A surface that mixes aromatic and aliphatic side chains with charged and polar ones sets a binder two chemical tasks at once: to cover the nonpolar patches, and to avoid burying polar groups without a partner. The mostly helical site considered here is such a surface. It belongs to a WD-like domain-containing protein from Sordariomycetes fungi, and the binder is a 113-residue nanobody. Nothing here is measured in a lab, and every structure and outcome is a computed prediction.

Target sequence: MKLNAIIPLLAWSASAAVIKPDSDTVVLGRRDTYTCNTAHYPSNPNDCNGLYEDIASGTAYANLETASPRTLRRGTCFVSWSDNVVGHSRDLLPYIFNLRNSCIFGQRKSGIVKDVHLYGQSKATAICLSNRGTGCRN

Starting nanobody: QVQLVESGGGLVQPGRSLRLSCAASGYSVSNFPMAWYRQAPGKQRELVASIFSSGSTKYADSVKGRFTISRDNGKNTVYLQMNSLKPEDTAVYYCNVRGTNYWGQGTQVTVSS

A model of the two together, with the target as the first chain:
Amino acid sequence: MKLNAIIPLLAWSASAAVIKPDSDTVVLGRRDTYTCNTAHYPSNPNDCNGLYEDIASGTAYANLETASPRTLRRGTCFVSWSDNVVGHSRDLLPYIFNLRNSCIFGQRKSGIVKDVHLYGQSKATAICLSNRGTGCRN
Amino acid sequence: QVQLVESGGGLVQPGRSLRLSCAASGYSVSNFPMAWYRQAPGKQRELVASIFSSGSTKYADSVKGRFTISRDNGKNTVYLQMNSLKPEDTAVYYCNVRGTNYWGQGTQVTVSS
């Protein structure tokens, strides 16, 4: 049984019934909600590869709720988030993957995803991948 | 859309070798760190090997010197060469884009006489 029936797992969020962990709530519509922008593209986009790997390895870390400023960087590439939300920087990785795949790699543009609800929490944040650590707005 | 498909598992005798493949689509394996994990029955999934976008690699202590992760960017495929297999290597092996919930369905490796 390899299907992740929407029903069996779920359900830890207050109401989810079947789940895969909150992650699976996402059908692939995330690509459709991402916005790429010609402004603020990192001058060395390979720095975004390094940033992703730093976060994945734990070499770069932030508590998303308490960090100030709300950003992490490697060279010319920054990931930033707009709001103090419960989470850790590794929770940004799926969004950084999609921003890099769709915007940085796919179009040579910076990018933003809005209305992200980590862990199903009510508070949302935007996540930006760009050449600066400020200006990320939900 | 991102898809990962593992292959190359099977039943082999101790001391033999297998080569696992992870064919990726929807993104380029050269742009993101990739990893092999394994899960034996009743145990937690554990990291076996990683390859970074730079090409550098890391291994779990239990497999160092026996396993080699590599990739072929032209085929968009990541490999795990597993030499000197032991019964303790019996598991389902999964490839993963590190830091994401993108996983393949897994391939079974069974090392037994």
């Amino acid at each position: 049984m390899k299907l992740n029936a929407i029903i069996p797992l779920l359900a830890w969020s207050a109401s989810a019934a079947v789940i895969k962990p909150d992650s699976d709530t996402v059908v692939l519509g995330r690509r459709d909600t991402y916005t790429c922008n010609t402004a603020h593209y990192p001058s060395n986009p390979n720095d975004c590869n390094g940033l992703y790997e730093d976060i994945a390895s734990g070499t770069a870390y932030a508590n998303l709720e308490t960090a100030s400023p709300r950003t992490l960087r490697r060279g010319t590439c920054f990931v930033s988030w707009s709001d103090n939300v419960v989470g850790h920087s590794r929770d940004l990785l799926p969004y950084i993957f999609n921003l890099r795949n769709s915007c940085i790699f796919g179009q040579r543009k910076s990018g933003i995803v809005k209305d992200v609800h980590l862990y199903g929490q009510s508070k949302a944040t935007a996540i930006c991948l760009s050449n600066r650590g400020t200006g990320c707005r939900n | 859309q991102v898809q990962l498909v593992e292959s190359g598992g099977g039943l082999v005798q101790p001391g033999r070798s297998l080569r696992l493949s992870c064919a990726a689509s929807g993104y380029s394996v050269s742009n993101f760190p990739m990893a092999w994990y394994r899960q034996a029955p009743g145990k937690q999934r554990e990291l076996v090997a990683s390859i970074f976008s730079s090409g550098s690699t890391k291994y779990a202590d239990s497999v160092k010197g026996r396993f080699t992760i590599s990739r072929d960017n032209g085929k968009n495929t990541v490999y795990l060469q597993m030499n000197s297999l032991k019964p303790e290597d019996t598991a389902v092996y999964y490839c993963n884009v590190r830091g994401t919930n993108y996983w393949g369905q897994g391939t079974q490796v069974t090392v037994s006489s």

Residues are numbered sequentially along each chain, without an antibody numbering scheme. Substitutions are always in the binder, and each trial is compared with the parent sequence, meaning the best design up to that point. The starting nanobody cannot be placed reliably on the target.

Trial 1 is N31S+F52L+S53T, and its predicted effect on affinity is detrimental. It shortens a polar side chain in CDR1, while in CDR2 it exchanges an aromatic ring for an aliphatic group and adds a methyl to a serine. Neither version settles into a dependable pose, so there are no contacts to explain the decline. The starting design remains the parent sequence.

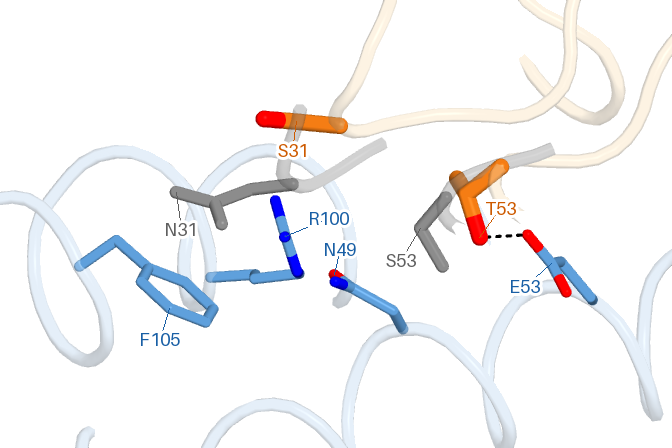
S53T and N31S near the target's Asn49, Glu53, Arg100 and Phe105, with old side chains in gray, new ones in orange and target residues in blue. Only one of the repeated predictions is pictured each time, with dashes for its possible hydrogen bonds; the text goes by what most predictions agree on, which may be fewer bonds.

Once N31Y+R98P+G99Y is introduced in trial 2, the modelled interaction with the target weakens. The variant adds rings to CDR1 and CDR3, removes a positive charge and restricts the CDR3 backbone. Its position on the target is still uncertain, which leaves the cause open, and all three substitutions are dropped.

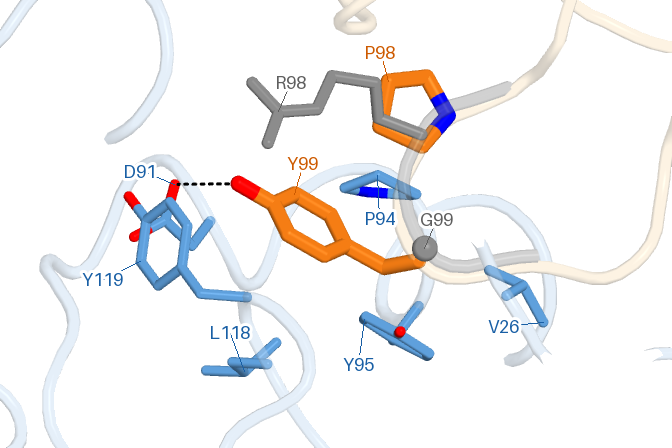
G99Y and R98P near the target's Asp91, Pro94, Tyr95 and Tyr119, with the old binder laid onto the new pose.

According to the prediction for trial 3, N31D+S54G+R98Y makes the binder far better at holding the target. A well-defined complex now appears. In CDR1, the binder's Asp31 lies against the target's Arg100 and forms a salt bridge, which the neutral asparagine could not do. In CDR3, the binder's Tyr98 rests on the target's Ala56 and makes a backbone hydrogen bond with the target's Tyr52. The binder's Gly54, in CDR2, only grazes the target's Glu53. The charge pair and the new packing are both plausible contributors, but this trial cannot divide the credit. All three substitutions enter the parent sequence.

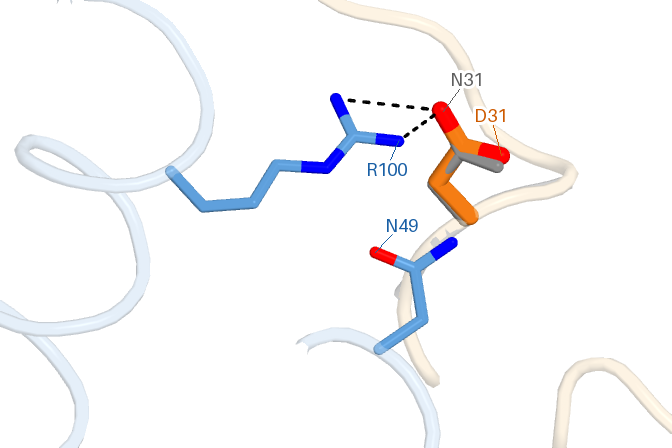
N31D beside the target's Asn49 and Arg100, with the old binder laid onto the new pose.

Trial 4 is M34Q, and judged against the parent sequence, its predicted hold on the target is firmer. This CDR1 position makes no lasting contact with the target as either methionine or glutamine, so its contacts do not explain the gain. The pose shifts, and since this side chain usually points into the nanobody core, an indirect effect on how the loop sits is possible. M34Q is carried forward.

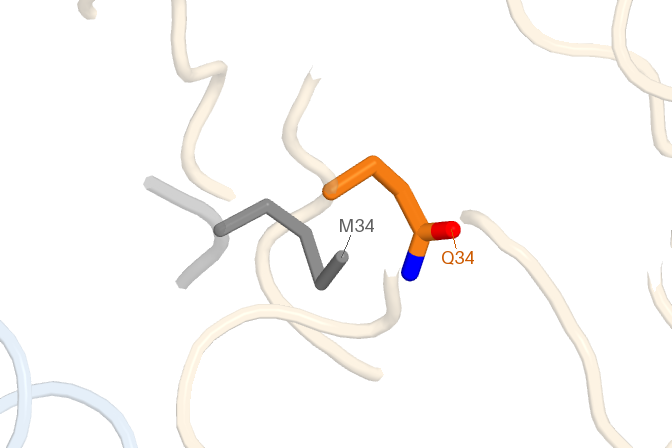
M34Q, with no target residue close enough to be drawn.

In trial 5, the computed grip of the T100F variant loosens sharply. The binder's Thr100, in CDR3, sits against the target's Pro94 and Phe97, and with phenylalanine there the complex loses its defined arrangement. Although a ring would suit these nonpolar neighbours chemically, it may be too large for the space that threonine fills. Threonine is kept.

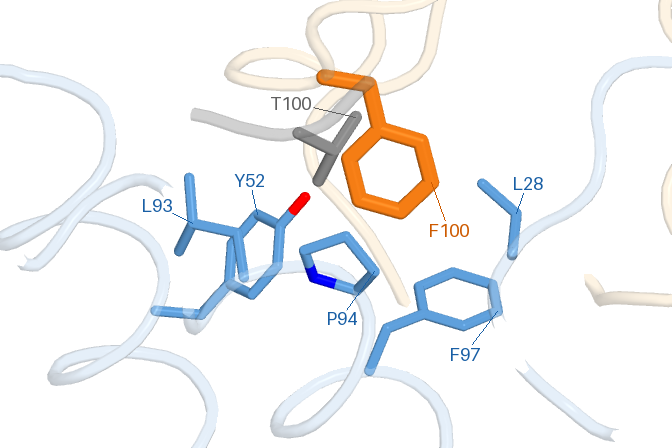
T100F among the target's Leu28, Tyr52, Leu93, Pro94 and Phe97.

For Y27M+G99F+N101R in trial 6, the expected effect on affinity is strongly detrimental. In the parent sequence, the binder's Tyr27 in CDR1 leans on the target's Phe97. In CDR3, Gly99 brushes the target's Tyr52, Leu93 and Pro94, and Asn101 brushes the target's Lys20 and Asp24. The variant has no reliable pose. Losing a ring-to-ring contact, crowding the space beside the glycine or adding a long cation could each be responsible. None of the three is retained.

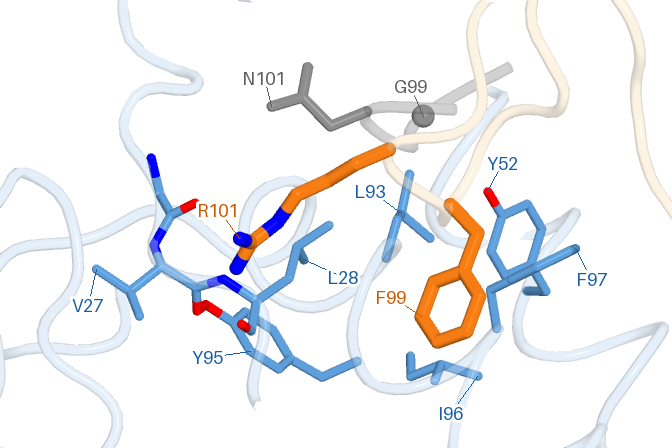
G99F and N101R near the target's Val26, Leu28, Tyr52, Leu93 and Phe97, with the variant laid onto the earlier design's pose.

Once trial 7 introduces D31N+F32Y+Y102E, the predicted interaction weakens greatly. The pose moves and each position gives something up. The binder's Asn31 has only glancing contact with the target's Asn49 and Arg100, and the salt bridge is gone. Next to it, Tyr32 still meets the target's Tyr52, Phe97 and Arg100, but lacks the contact that Phe32 makes with the target's Asn101. In CDR3, Glu102 stays against the target's Phe97 but loses the hydrogen bond that Tyr102 makes with the target's Asn98. The loss of two polar links is a reasonable explanation, as is a carboxylate beside a nonpolar ring, though these cannot be separated. The parent sequence stands.

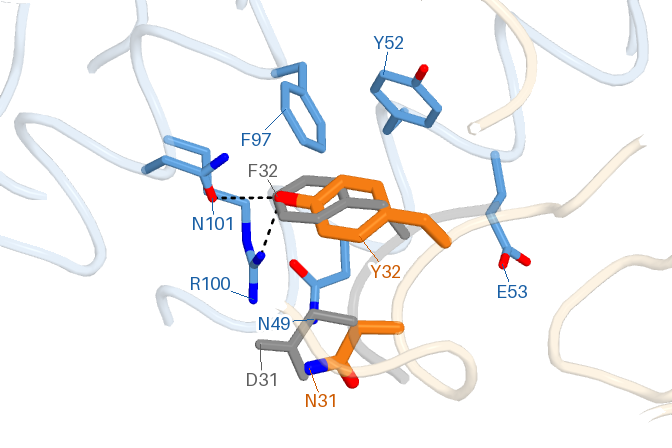
F32Y and D31N with the target's Asn49, Tyr52, Glu53, Phe97, Arg100 and Asn101.

Trial 8 tests Y98N, which according to the prediction makes the binder much worse at holding the target. The binder's Tyr98 covers the target's Ala56 and has a backbone hydrogen bond with the target's Tyr52, whereas the asparagine variant cannot be placed with confidence. Because this is a single substitution, it shows that the modelled complex depends on the side chain here. A small amide probably cannot replace the broad surface that the ring lays over the alanine methyl. Tyrosine stays.

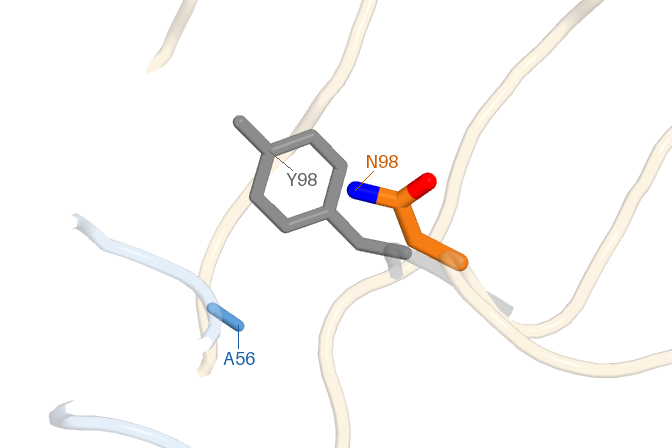
Y98N next to the target's Ala56.

With F52Y in trial 9, the modelled hold on the target is looser than that of the parent sequence. The binder's Phe52, in CDR2, spans the target's Glu53, Ala56 and Ser57, about one turn of helix. With tyrosine the pose shifts and only the Glu53 contact remains. The added hydroxyl may be hard to accommodate at the tip of the ring, drawing it away from the other two residues. The substitution is set aside.

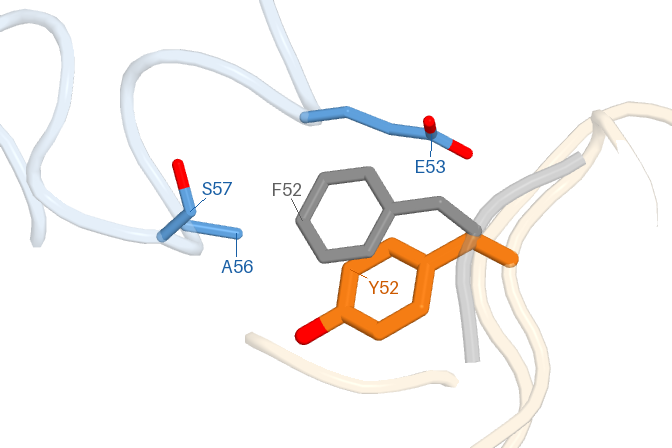
F52Y facing the target's Glu53, Ala56 and Ser57.

In trial 10, the predicted grip of the F52W variant tightens. The pose adjusts here too, but the binder's Trp52 keeps all three of phenylalanine's partners on the target: Glu53, Ala56 and Ser57. The indole presumably covers the same stretch of helix more fully. Taken with the tyrosine result, this suggests that the position benefits from a wider flat face but not from a projecting hydroxyl. F52W joins the parent sequence.

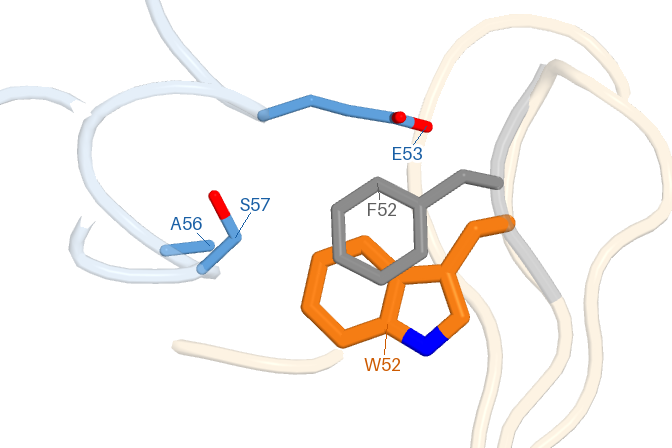
F52W facing the target's Glu53, Ala56 and Ser57.

Trial 11 combines P33M+S53L+G99D, and the computed effect on affinity is severely detrimental. In the parent sequence, the binder's Pro33 in CDR1 nestles against the target's Tyr52 and Glu53. The binder's Ser53 in CDR2 hydrogen bonds to that glutamate, including through a backbone group, and Gly99 skims the target's Tyr52, Leu93 and Pro94. No dependable pose survives the changes. Leucine has no hydroxyl to offer the glutamate, aspartate brings charge to a largely nonpolar spot, and methionine replaces a compact ring with a flexible chain. Any of these could matter, and all are discarded.

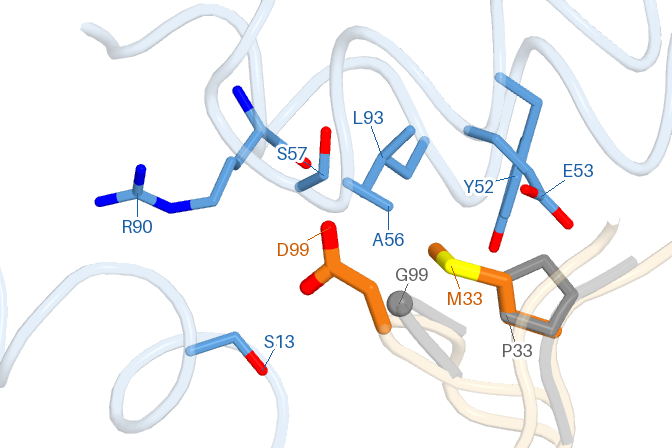
G99D and P33M near the target's Tyr52, Glu53, Ala56, Arg90 and Leu93, with the variant laid onto the earlier design's pose.

Once P33I is introduced in trial 12, the interaction is predicted to weaken substantially. Like proline, the binder's Ile33 lies against the target's Tyr52 and Glu53, and in the shifted pose the binder's Thr100 even regains contact with the target's Pro94. The contacts therefore do not account for the loss. Proline's particular shape, or its restraint on the CDR1 backbone, may be what isoleucine lacks. The parent sequence keeps Pro33.

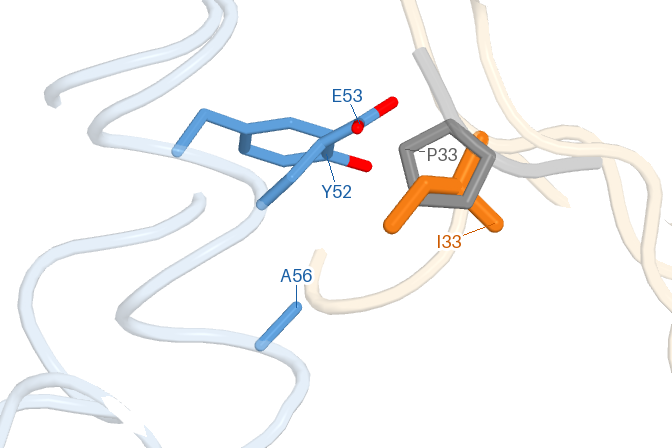
P33I beside the target's Tyr52, Glu53 and Ala56.

According to the model in trial 13, P33G makes the binder far worse at holding the target. The pose shifts, and the binder's Gly33 hardly reaches the target's Tyr52 and Glu53, against which proline sits closely. Glycine removes the packing surface and frees the backbone. Since a larger and a smaller residue both fare poorly, the likely requirement is proline's combination of compact bulk and rigidity. Proline is again retained.

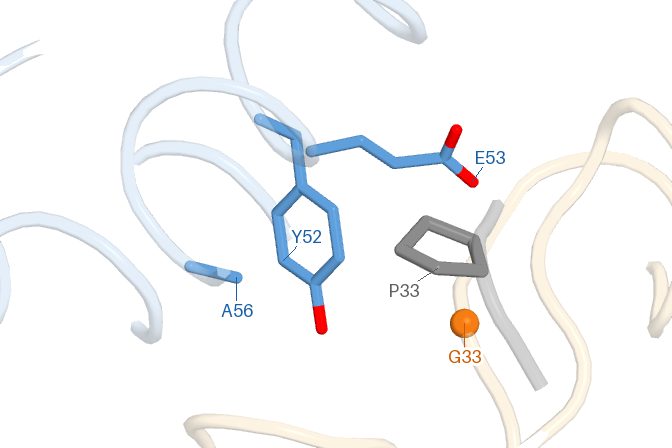
P33G beside the target's Tyr52, Glu53 and Ala56.

Trial 14 is T100D, whose expected hold on the target is much looser than that of the parent sequence. The binder's Thr100 rests on the target's Phe97. With aspartate the nanobody adopts a different pose, in which this residue only brushes the target's Ala17, Pro94 and Asn98. A carboxylate is costly to strip of water beside an aromatic face. Together with T100F, this suggests that the position needs a side chain that is both small and uncharged, and threonine remains.

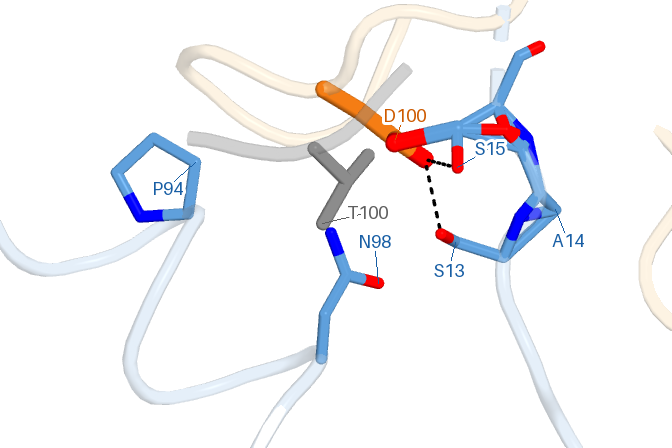
T100D near the target's Ser13, Ala14, Ser15, Pro94 and Asn98, with the old binder laid onto the new pose.

In trial 15, the modelled grip of the G26E variant neither tightens nor loosens appreciably. The binder's Gly26, at the start of CDR1, makes only a faint contact with the target's Asn101. The pose shifts and glutamate finds no consistent partner, so it probably sits in solvent at the rim of the interface, where its charge costs little and gains little. The parent sequence is unchanged.

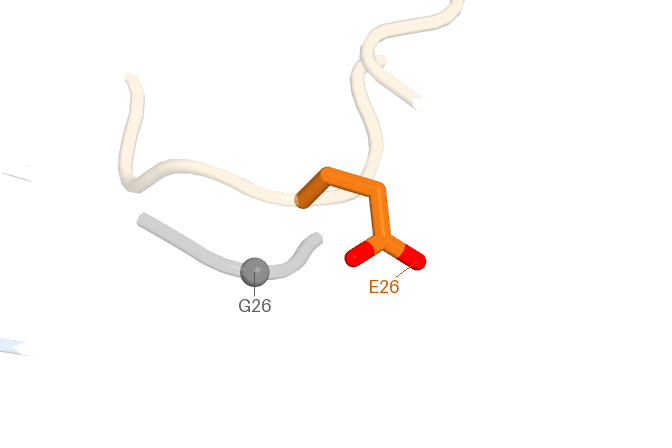
G26E, with no target residue near enough to be shown.

For F32P in trial 16, the predicted effect on affinity is detrimental. The binder's Phe32, in CDR1, reaches the target's Tyr52, Phe97 and Arg100, whereas proline, in a shifted pose, keeps only the Phe97 contact. The smaller ring apparently cannot bridge the two target helices that carry these residues, and it may also alter the loop backbone. Phenylalanine is kept.

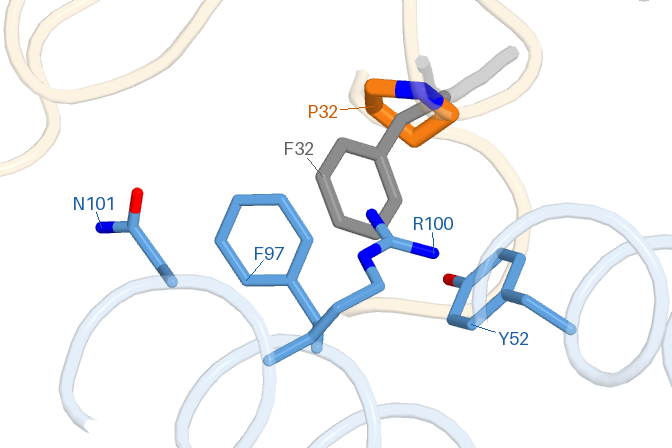
F32P with the target's Tyr52, Phe97, Arg100 and Asn101.

The best design overall is the one from trial 10, which carries N31D+M34Q+F52W+S54G+R98Y. It is predicted to bind far better than the starting nanobody, and its interface is modelled with confidence.

Final nanobody: QVQLVESGGGLVQPGRSLRLSCAASGYSVSDFPQAWYRQAPGKQRELVASIWSGGSTKYADSVKGRFTISRDNGKNTVYLQMNSLKPEDTAVYYCNVYGTNYWGQGTQVTVSS

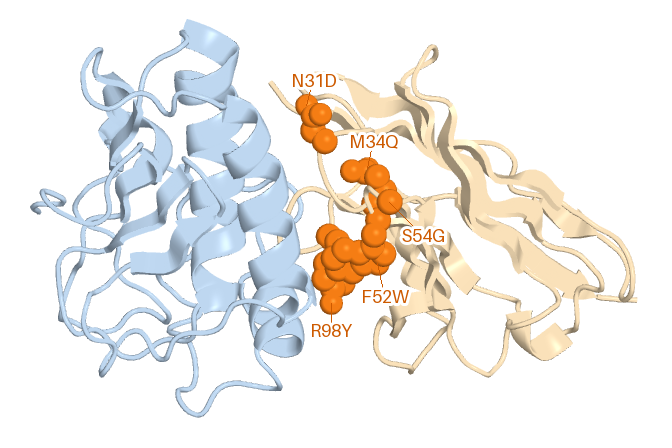
The whole final complex, with the target in pale blue, the binder in pale orange and the side chains that differ from the start as orange spheres.

For this target, the predictions favor a binder that covers two helical patches with rings and small neutral side chains, and answers the charged residues beside them. On the first patch, the target's Tyr52, Glu53, Ala56 and Ser57, they favor proline at binder position 33, tyrosine at 98 and a broad aromatic at 52, where tryptophan does best of those tried. On the second, the target's Phe97 is surrounded by the binder's Val2, Tyr27, Phe32, Val97, Thr100 and Tyr102. Here they favor a small uncharged residue at 100 and, at 32, a ring long enough to reach the target's Tyr52 as well.

The favored design also pairs its Asp31 with the target's Arg100, and hydrogen bonds its Ser53 to the target's Glu53, its Tyr102 to the target's Asn98 and its Asn101 to the backbone of the target's Ala5. None of these four binder residues is tested alone, so their individual worth is less certain. Glutamine at binder position 34 is favored despite making no steady contact, and position 26 tolerates glutamate.

The predictions argue against replacing the binder's Pro33, placing a large ring or an acid at 100, shrinking the side chain at 32 or 98, and using tyrosine at 52. Every variant that replaces the binder's Gly99 also fares worse, although always alongside other substitutions, so keeping glycine there is the cautious choice.